# Fitting an antibody Fv to a DGC domain protein

A surface that mixes charged and hydrophobic side chains poses a double problem: a binder must cover the nonpolar groups without burying a charge that has no partner. The site on this DGC domain protein from Methanocella is such a surface, formed largely by helices bearing arginines, carboxylates and hydrophobic residues. Every structure and binding outcome described here is computed, and none is measured.

Target: MGTNSSDGTIALLTCSSPSNAGRIAIRAAVTLLQFNPGRMEWAQLKQPIEDIEEVARSADKILIIDGCPTCCVEKKLGEMGMKADGHVIVTDLLGITKSMADIKGEEVRKVIEAIDRL

Starting Fv: VH: EVQLLESGGGVVQPGGSLRLSCAASGFTISYAIMNWVRQAPGRGLEWVSAIRFNNGNTYYADSVKGRFTISRDNSKNTLYLQMNSLRAEDTAVYYCAKIKLYYSDDDDDENKSYWGQGTLVTVSS VL: DIVMTQSPLSLPVTPGEPASISCRSSQSLPKTADEYLLDWYLQKPGQSPQLLIYLLSKRYSGVPDRFSGSGSGTDFTLKISRVEAEDVGVYYCMQRAHVPYTFGQGTRLEIK

Computed backbone of the complex, before any changes:
Amino acid sequence: MGTNSSDGTIALLTCSSPSNAGRIAIRAAVTLLQFNPGRMEWAQLKQPIEDIEEVARSADKILIIDGCPTCCVEKKLGEMGMKADGHVIVTDLLGITKSMADIKGEEVRKVIEAIDRL
Amino acid sequence: EVQLLESGGGVVQPGGSLRLSCAASGFTISYAIMNWVRQAPGRGLEWVSAIRFNNGNTYYADSVKGRFTISRDNSKNTLYLQMNSLRAEDTAVYYCAKIKLYYSDDDDDENKSYWGQGTLVTVSS
Amino acid sequence: DIVMTQSPLSLPVTPGEPASISCRSSQSLPKTADEYLLDWYLQKPGQSPQLLIYLLSKRYSGVPDRFSGSGSGTDFTLKISRVEAEDVGVYYCMQRAHVPYTFGQGTRLEIK
Repeated sequence: MGTNSSDGTIALLTCSSPSNAGRIAIRAAVTLLQFNPGRMEWAQLKQPIEDIEEVARSADKILIIDGCPTCCVEKKLGEMGMKADGHVIVTDLLGITKSMADIKGEEVRKVIEAIDRL
Repeated sequence: EVQLLESGGGVVQPGGSLRLSCAASGFTISYAIMNWVRQAPGRGLEWVSAIRFNNGNTYYADSVKGRFTISRDNSKNTLYLQMNSLRAEDTAVYYCAKIKLYYSDDDDDENKSYWGQGTLVTVSS
Repeated sequence: DIVMTQSPLSLPVTPGEPASISCRSSQSLPKTADEYLLDWYLQKPGQSPQLLIYLLSKRYSGVPDRFSGSGSGTDFTLKISRVEAEDVGVYYCMQRAHVPYTFGQGTRLEIK
């Protein structure tokens, strides 16, 4: 179900928090877009709901990256009557605390690896 | 100390094949986006190919697609470029490069830019 | 493929004076947060390329503050506020917003 699962298009939805977890999610998305031209489209939680909904409804699969267990992205998707095909929670995956700490390349790389395996 | 050491360049006939190697030390190549970039004599830089960290997916410039194959051997920490069906326009210095991935706030080895010295490939009759 | 077009291709400069190099992409580069995936490289005579500016405007380690990058959409600029003799070489912009990554043709900076 990851980024290599089919010829279909993928919506990648992320939180937009300035925290370490949010920045990791955003950097993972930007990196994944580099390698998936024409196949992946990205929306952030801070965007108008109409834009998020358009990205989500136009794709064959929906993958989400939430920063923390509050799962703001998953909740937003649910409000639109939709369900993700894959879900990563950064703090759970990495075993880290949401904070304003600097982020490391390893953290972003691990999130991308998790997305690849969906 | 980080090094990228290219080898395998030489003179080859059109239609021939060569395999370039790039031995990396001081960082783990499977955690990087590793690239081949070439520069024809007196000309600019042209990106040729990349292999992505972890999953090893590969990407090619249209000018080489179907003829060149990038690969890596993680146990030897070595990047390769297999070049088949070579043409005169493939004549260039080929650089092995780790392109900076700005997705961390730290200056660690995964986030630094490194280029080798290059290896010359000449395709001539 | 995203085509990157640089101008000028040749840039003779008097030492101490400013220099400006333009890079234009064939399509708008995506902006993510405050970051364009647009880098600048310098290749000094006889050397391998070296990273100068990354993510549009961020100076790589050891790069003097007389170098700055800016731009948006399709139009990007590298500026050198006061050119020094050590700045001689060929400057390349490169987009890495999408594979295949692409370089501009290069701008040769020379001292008059």

Numbering runs sequentially along each chain rather than by an antibody scheme. Binder residues are labelled VH or VL, and unlabelled residues belong to the target. Each mutant is made from, and compared with, the best design so far, called the template.

## VH Asn52 and Tyr53

From what the model says, asparagine in place of VH Arg52 with tyrosine in place of VH Phe53 likely diminishes binding greatly. In the template, the arginine lies against Phe35 and forms a salt bridge with Asp116, while the phenylalanine rests on Thr31, Arg109 and Ile112. The mutant cannot be placed reliably. Losing the charge pair or adding a hydroxyl to a packed ring could each be responsible.

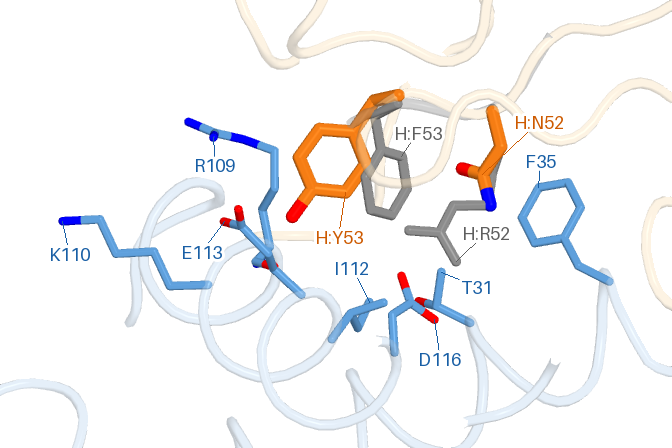
VH Asn52 and Tyr53 are overlaid on the template pose near Phe35, Ile112 and Asp116, with old side chains gray, new ones orange and target residues blue. Dashes in these pictures mark polar contacts in a single prediction; the text follows the consensus of the predictions, so the two can differ.

## VH Ser53 and Asn103

With serine in place of VH Phe53 and asparagine in place of VH Tyr103, predicted binding comes out much weaker than for the template. The tyrosine normally covers Arg27, Gly105 and Val108. Small polar groups probably cannot replace the broad surfaces of these rings, and again no dependable pose emerges.

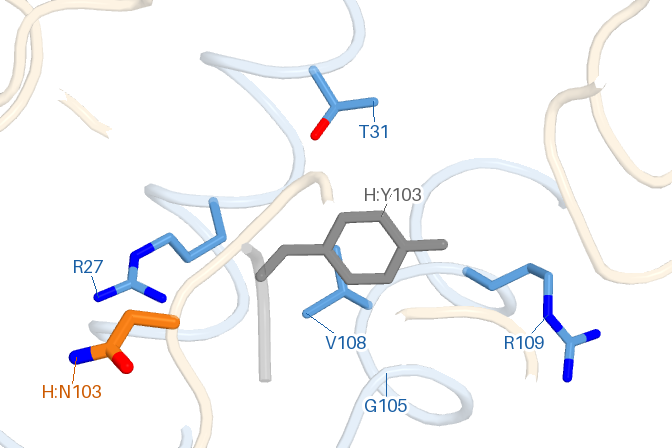
VH Asn103 is overlaid on the template pose near Arg27, Gly105 and Val108.

## VH Lys33 and Arg102

Computationally, the binder carrying lysine in place of VH Ile33 and arginine in place of VH Tyr102 binds far less favorably than the template. The original residues touch Phe35 and Arg27, respectively. The mutant's position is uncertain, but positive charges plausibly suit neither a hydrophobic ring nor a neighboring arginine.

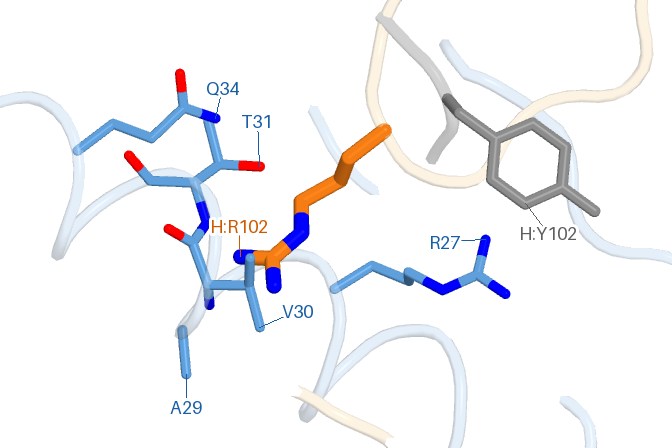
VH Arg102 is overlaid on the template pose near Arg27, Val30 and Thr31.

## VH His31, Tyr57 and Glu102

The sequence containing histidine in place of VH Tyr31, tyrosine in place of VH Asn57 and glutamate in place of VH Tyr102 is predicted to bind more loosely. The histidine keeps contact with Arg109, and the new tyrosine finds no lasting partner. The glutamate only grazes Arg27, so an opposite charge nearby does not guarantee a salt bridge. Packing shifts elsewhere too, with VH Tyr59 leaving Phe35.

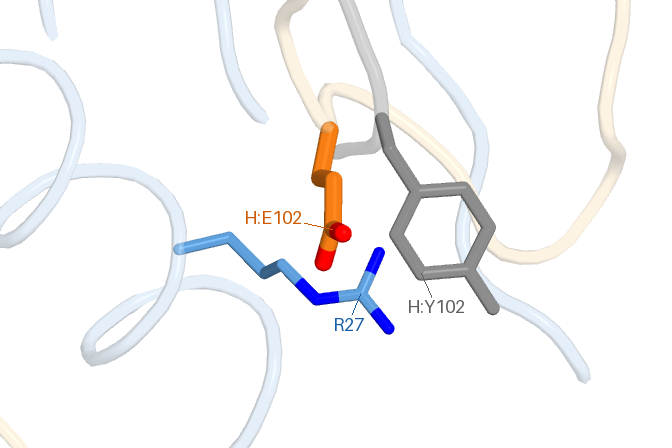
VH Glu102 is shown with Arg27.

## VH Glu31, VL Tyr31 and VL Phe101

This mutant has glutamate in place of VH Tyr31, tyrosine in place of VL Lys31 and phenylalanine in place of VL Tyr101; predicted binding is enhanced. The glutamate retains packing against Arg109 and adds a salt bridge to it. VL Phe101, lacking the hydroxyl, trades a hydrogen bond to Gln34 for contact with Phe35, while VL position 31 makes no persistent contact before or after.

The new charge pair and ring contact may outweigh the loss of the VL Glu35 salt bridge to Arg27, although their separate contributions are unknown. All three changes enter the template.

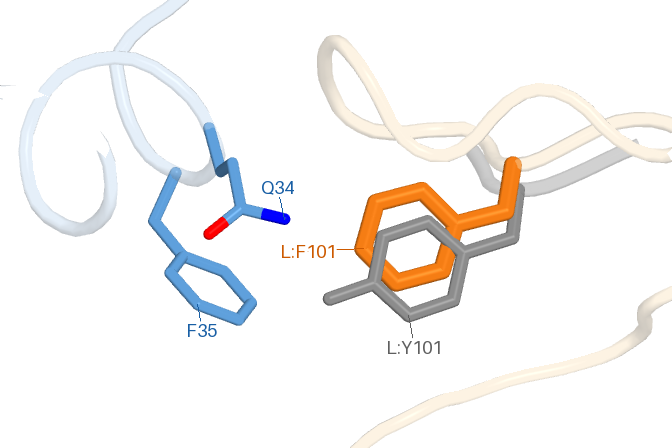
VL Phe101 is shown with Gln34 and Phe35.

## VH Asp54, VH Lys104 and VL Arg31

Aspartate in place of VH Asn54, lysine in place of VH Ser104 and arginine in place of VL Tyr31 together weaken modelled binding sharply. The Fv adopts a different pose. The hydrogen bond from VH Asn54 to Glu113 disappears, and the aspartate sits near the like charge of Asp116. The lysine loses the serine's faint contact with Lys104 and Gly105. VL Arg31 pairs with Asp51, but a salt bridge gained in another pose need not repay what is lost.

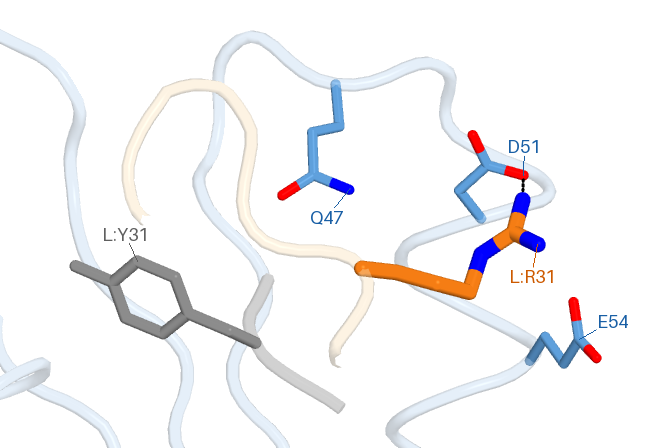
VL Arg31 is shown near Gln47, Asp51 and Glu54, with the previous binder overlaid on the new pose.

## VH Arg31 and Pro33

From what the model says, arginine in place of VH Glu31 with proline in place of VH Ile33 likely diminishes binding. The salt bridge to Arg109 becomes a meeting of positive charges. Repulsion is a reasonable explanation, although proline, which still touches Phe35, may also constrain the backbone unfavorably.

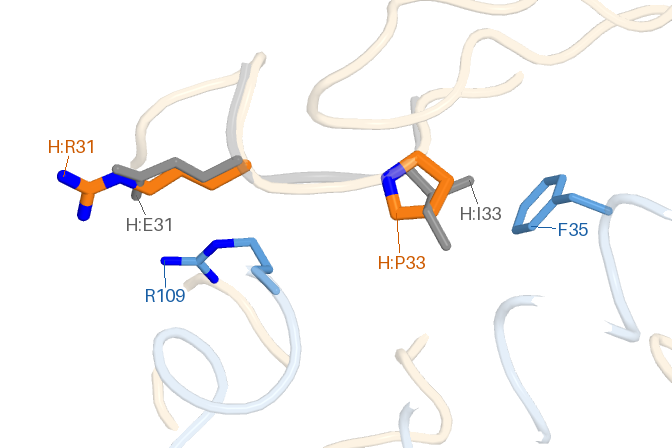
VH Arg31 and Pro33 are shown with Arg109 and Phe35.

## VH Gly104, VH Glu108 and VL Ile99

With glycine in place of VH Ser104, glutamate in place of VH Asp108 and isoleucine in place of VL Val99, predicted binding comes out about equal to the template's. Glycine, like serine, only brushes the target, and the glutamate loses the aspartate's hydrogen bond to the Gly105 backbone. Isoleucine, β-branched like valine, preserves both the main-chain hydrogen bond with Gln34 and the packing on Phe35 and Pro37. The template stands.

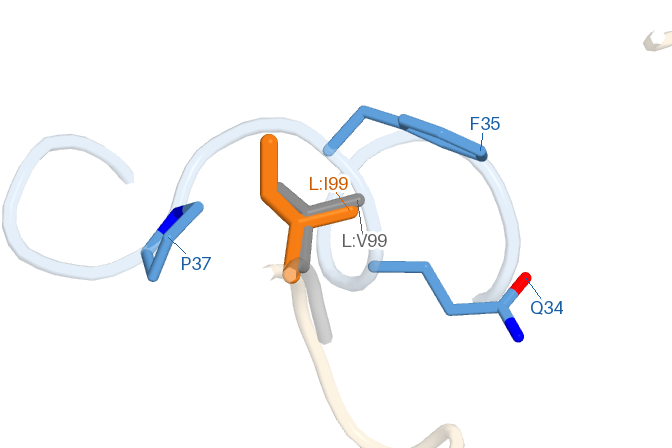
VL Ile99 is shown with Gln34, Phe35 and Pro37.

## VH Ile102 and VL Phe97

Computationally, the binder carrying isoleucine in place of VH Tyr102 and phenylalanine in place of VL Ala97 binds more favorably than the template. The local contacts do not explain this. The tyrosine hydrogen-bonds to Arg27 and packs on it and Val30, whereas isoleucine hardly reaches Arg27, and the phenylalanine merely skims Gln34.

The benefit may be indirect, since VL Tyr31 now settles on Leu33 and Trp42, and VH Ser104 on Lys104. Both changes are carried forward.

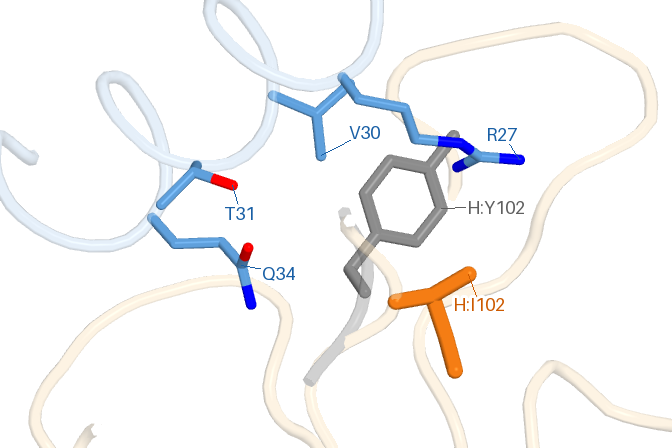
VH Ile102 is shown with Arg27, Val30, Thr31 and Gln34.

## VH Tyr31, VH Glu104 and VL Leu99

The sequence containing tyrosine in place of VH Glu31, glutamate in place of VH Ser104 and leucine in place of VL Val99 is predicted to bind much more loosely. Tyrosine gives up the salt bridge to Arg109, and leucine loses Pro37. VH Glu104 pairs with Arg23 and Arg27, but its neighbor VH Asp105 loses its own bridge to Arg23 and its main-chain bond with Ile103. The new charge may be displacing an established anchor.

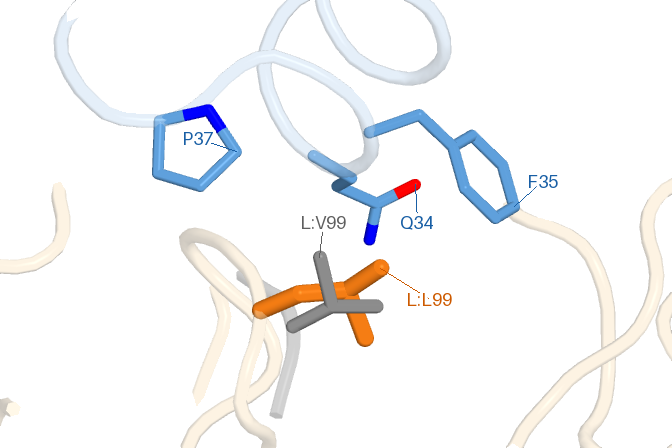
VL Leu99 is shown with Gln34, Phe35 and Pro37.

## VH Ile54 and Asp55

This mutant has isoleucine in place of VH Asn54 and aspartate in place of VH Asn55; predicted binding is diminished. The asparagines hydrogen-bond to Glu113 and Asp116, respectively, and neither replacement side chain can normally donate such a bond. The aspartate's new salt bridge to Arg117 apparently falls short of compensating. VL Tyr31 also leaves Leu33 and Trp42.

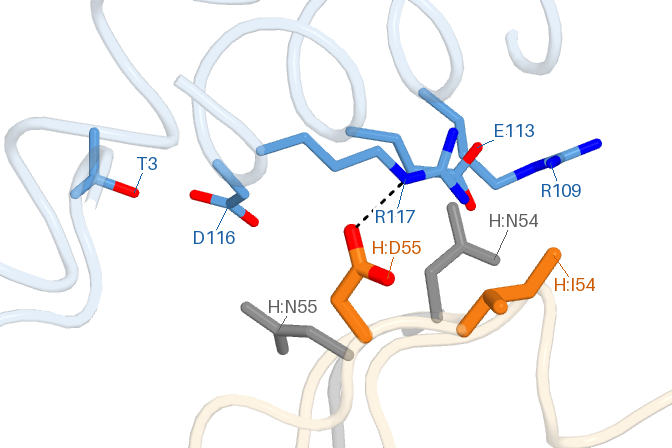
VH Ile54 and Asp55 are shown with Glu113, Asp116 and Arg117.

## VH Asn52 and Gln104

Asparagine in place of VH Arg52 and glutamine in place of VH Ser104 together weaken modelled binding greatly. The salt bridge to Asp116 is lost, and VH Asn54 switches its hydrogen bond from Glu113 to Asp116. Glutamine contacts Gly105 instead of Lys104, while VH Asp105 again parts from Arg23. Lysine, glutamate and glutamine at VH position 104 all accompany large predicted losses, unlike glycine, which suggests limited room, though none is tested alone.

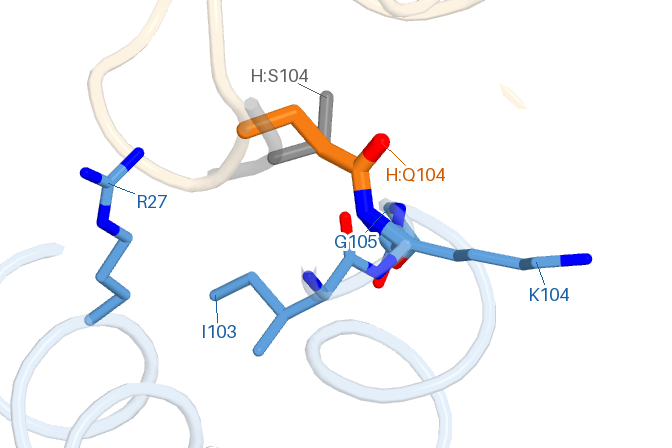
VH Gln104 is shown with Arg27, Ile103, Lys104 and Gly105.

## VH Asn107 and VL Tyr37

From what the model says, asparagine in place of VH Asp107 with tyrosine in place of VL Leu37 likely has little effect on binding. VH position 107 stays clear of the target. The tyrosine keeps leucine's contact with Gln34 and adds Val30, a gain perhaps offset as VH Glu110 loses its hydrogen bond to the Glu106 backbone. Neither change is kept.

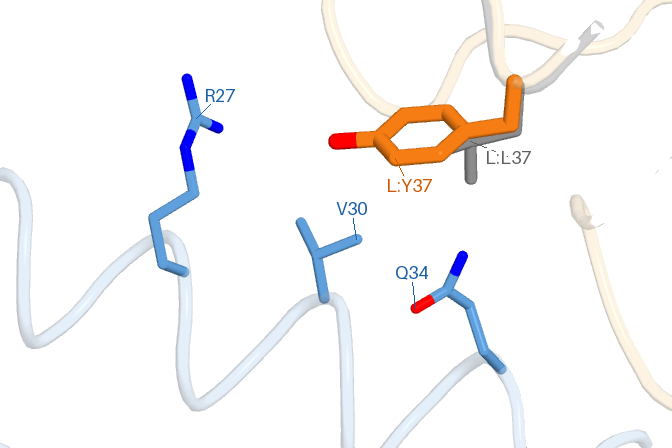
VL Tyr37 is shown with Arg27, Val30 and Gln34.

## VH Tyr33 and Arg105

With tyrosine in place of VH Ile33 and arginine in place of VH Asp105, predicted binding comes out far weaker than for the template. Tyrosine still meets Phe35, but VL Tyr31 and VL Thr32 leave Trp42. The arginine forfeits the salt bridge to Arg23 and the hydrogen bonds to the Ile103 backbone. Those bonds probably matter more than relieving the aspartate's closeness to the like-charged Asp102.

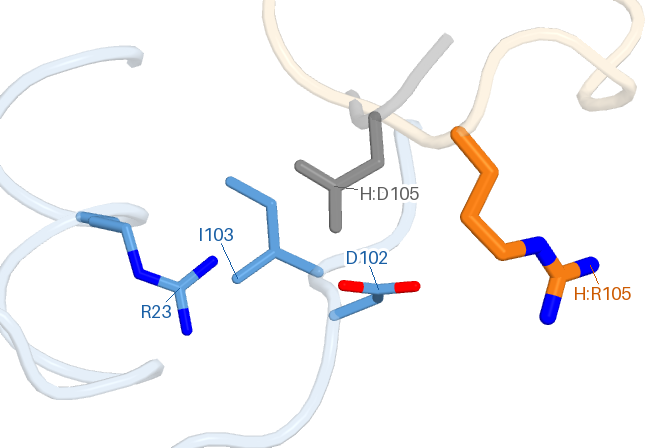
VH Arg105 is shown with Arg23, Asp102 and Ile103.

## VH Ser54 and Leu102

Computationally, the binder carrying serine in place of VH Asn54 and leucine in place of VH Ile102 binds comparably to the template. Serine preserves the hydrogen bond to Glu113 that aspartate and isoleucine lose, suggesting that this position needs a donor. Leucine exchanges a glancing contact with Arg27 for one with Thr31. The template is retained.

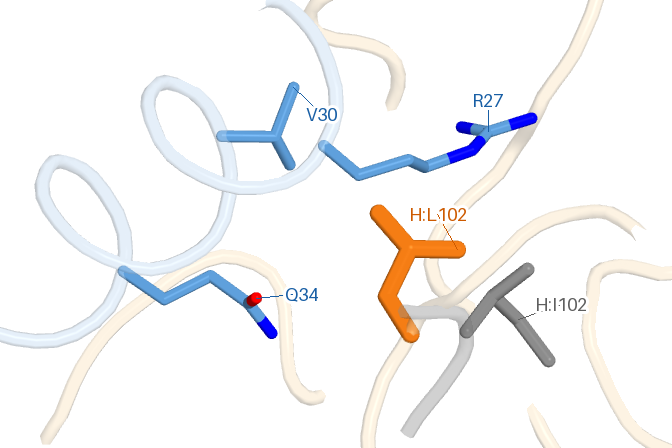
VH Leu102 is shown with Arg27, Val30 and Gln34.

## VH Asp110 and VL Asn96

The sequence containing aspartate in place of VH Glu110 and asparagine in place of VL Arg96 is predicted to bind more tightly. The shorter acid keeps the salt bridge to Arg109 and contact with Gly105, and now packs against Arg109, though the bond to the Glu106 backbone is lost. VL position 96 bonds to Gln34 through its backbone with either side chain. Nearby, VH Ser104 gains contact with Ile103, while VH Glu31 stops packing on Arg109. A closer fit of the VH loop may explain the gain, but the changes are not tested separately. Both are kept.

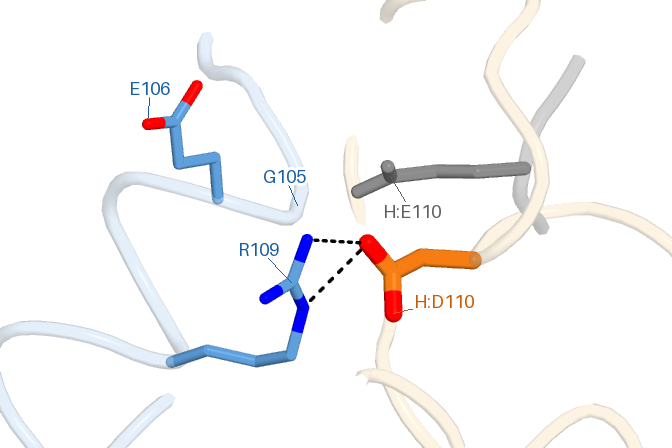
VH Asp110 is shown with Gly105, Glu106 and Arg109.

## The resulting Fv

This last mutant is the best design overall, with a confidently modelled interface and much stronger predicted binding than the starting Fv. It carries VH Glu31, Ile102 and Asp110, and VL Tyr31, Asn96, Phe97 and Phe101.

Final Fv: VH: EVQLLESGGGVVQPGGSLRLSCAASGFTISEAIMNWVRQAPGRGLEWVSAIRFNNGNTYYADSVKGRFTISRDNSKNTLYLQMNSLRAEDTAVYYCAKIKLIYSDDDDDDNKSYWGQGTLVTVSS VL: DIVMTQSPLSLPVTPGEPASISCRSSQSLPYTADEYLLDWYLQKPGQSPQLLIYLLSKRYSGVPDRFSGSGSGTDFTLKISRVEAEDVGVYYCMQNFHVPFTFGQGTRLEIK

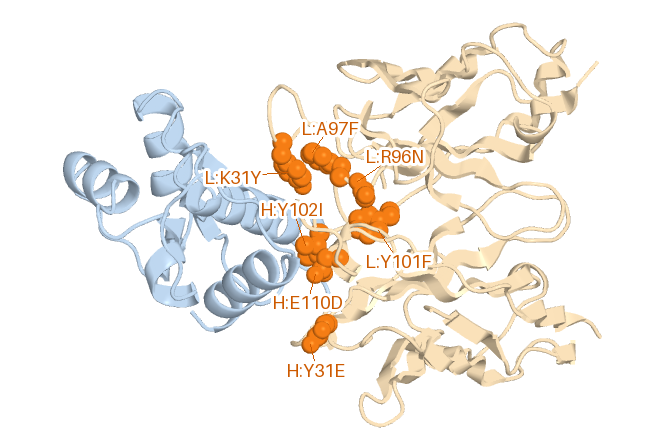
The final complex shows the target in pale blue and the binder in pale orange, with side chains that differ from the start as orange spheres.

## What the target asks of a binder

The predictions favor matched charges at specific positions: VH Asp105 for Arg23, VH Asp110 for Arg109, VH Arg52 for Asp116 and, less consistently, VL Glu35 for Arg27. They also favor glutamate at VH position 31, although in the final model it meets Arg109 through a backbone hydrogen bond. Glu113 and Asp116 are best served by small neutral donors, asparagine or serine at VH position 54 and asparagine at VH position 55.

Between these polar anchors, the models favor hydrophobic cover. VH Ile33, VH Tyr59, VL Phe101 and a β-branched residue at VL position 99 surround Phe35. The rings of VH Phe53, VH Tyr103 and VL Tyr31 lie on Ile112, Arg27 and Trp42, respectively. An aliphatic residue suits VH position 102, where isoleucine finally rests on Thr31, Val108 and Arg109.

The predictions disfavor positive charges facing the target's arginines, long side chains at VH position 104, and new salt bridges that come at the expense of established hydrogen bonds. Because every mutant combines changes, each of these preferences remains an inference.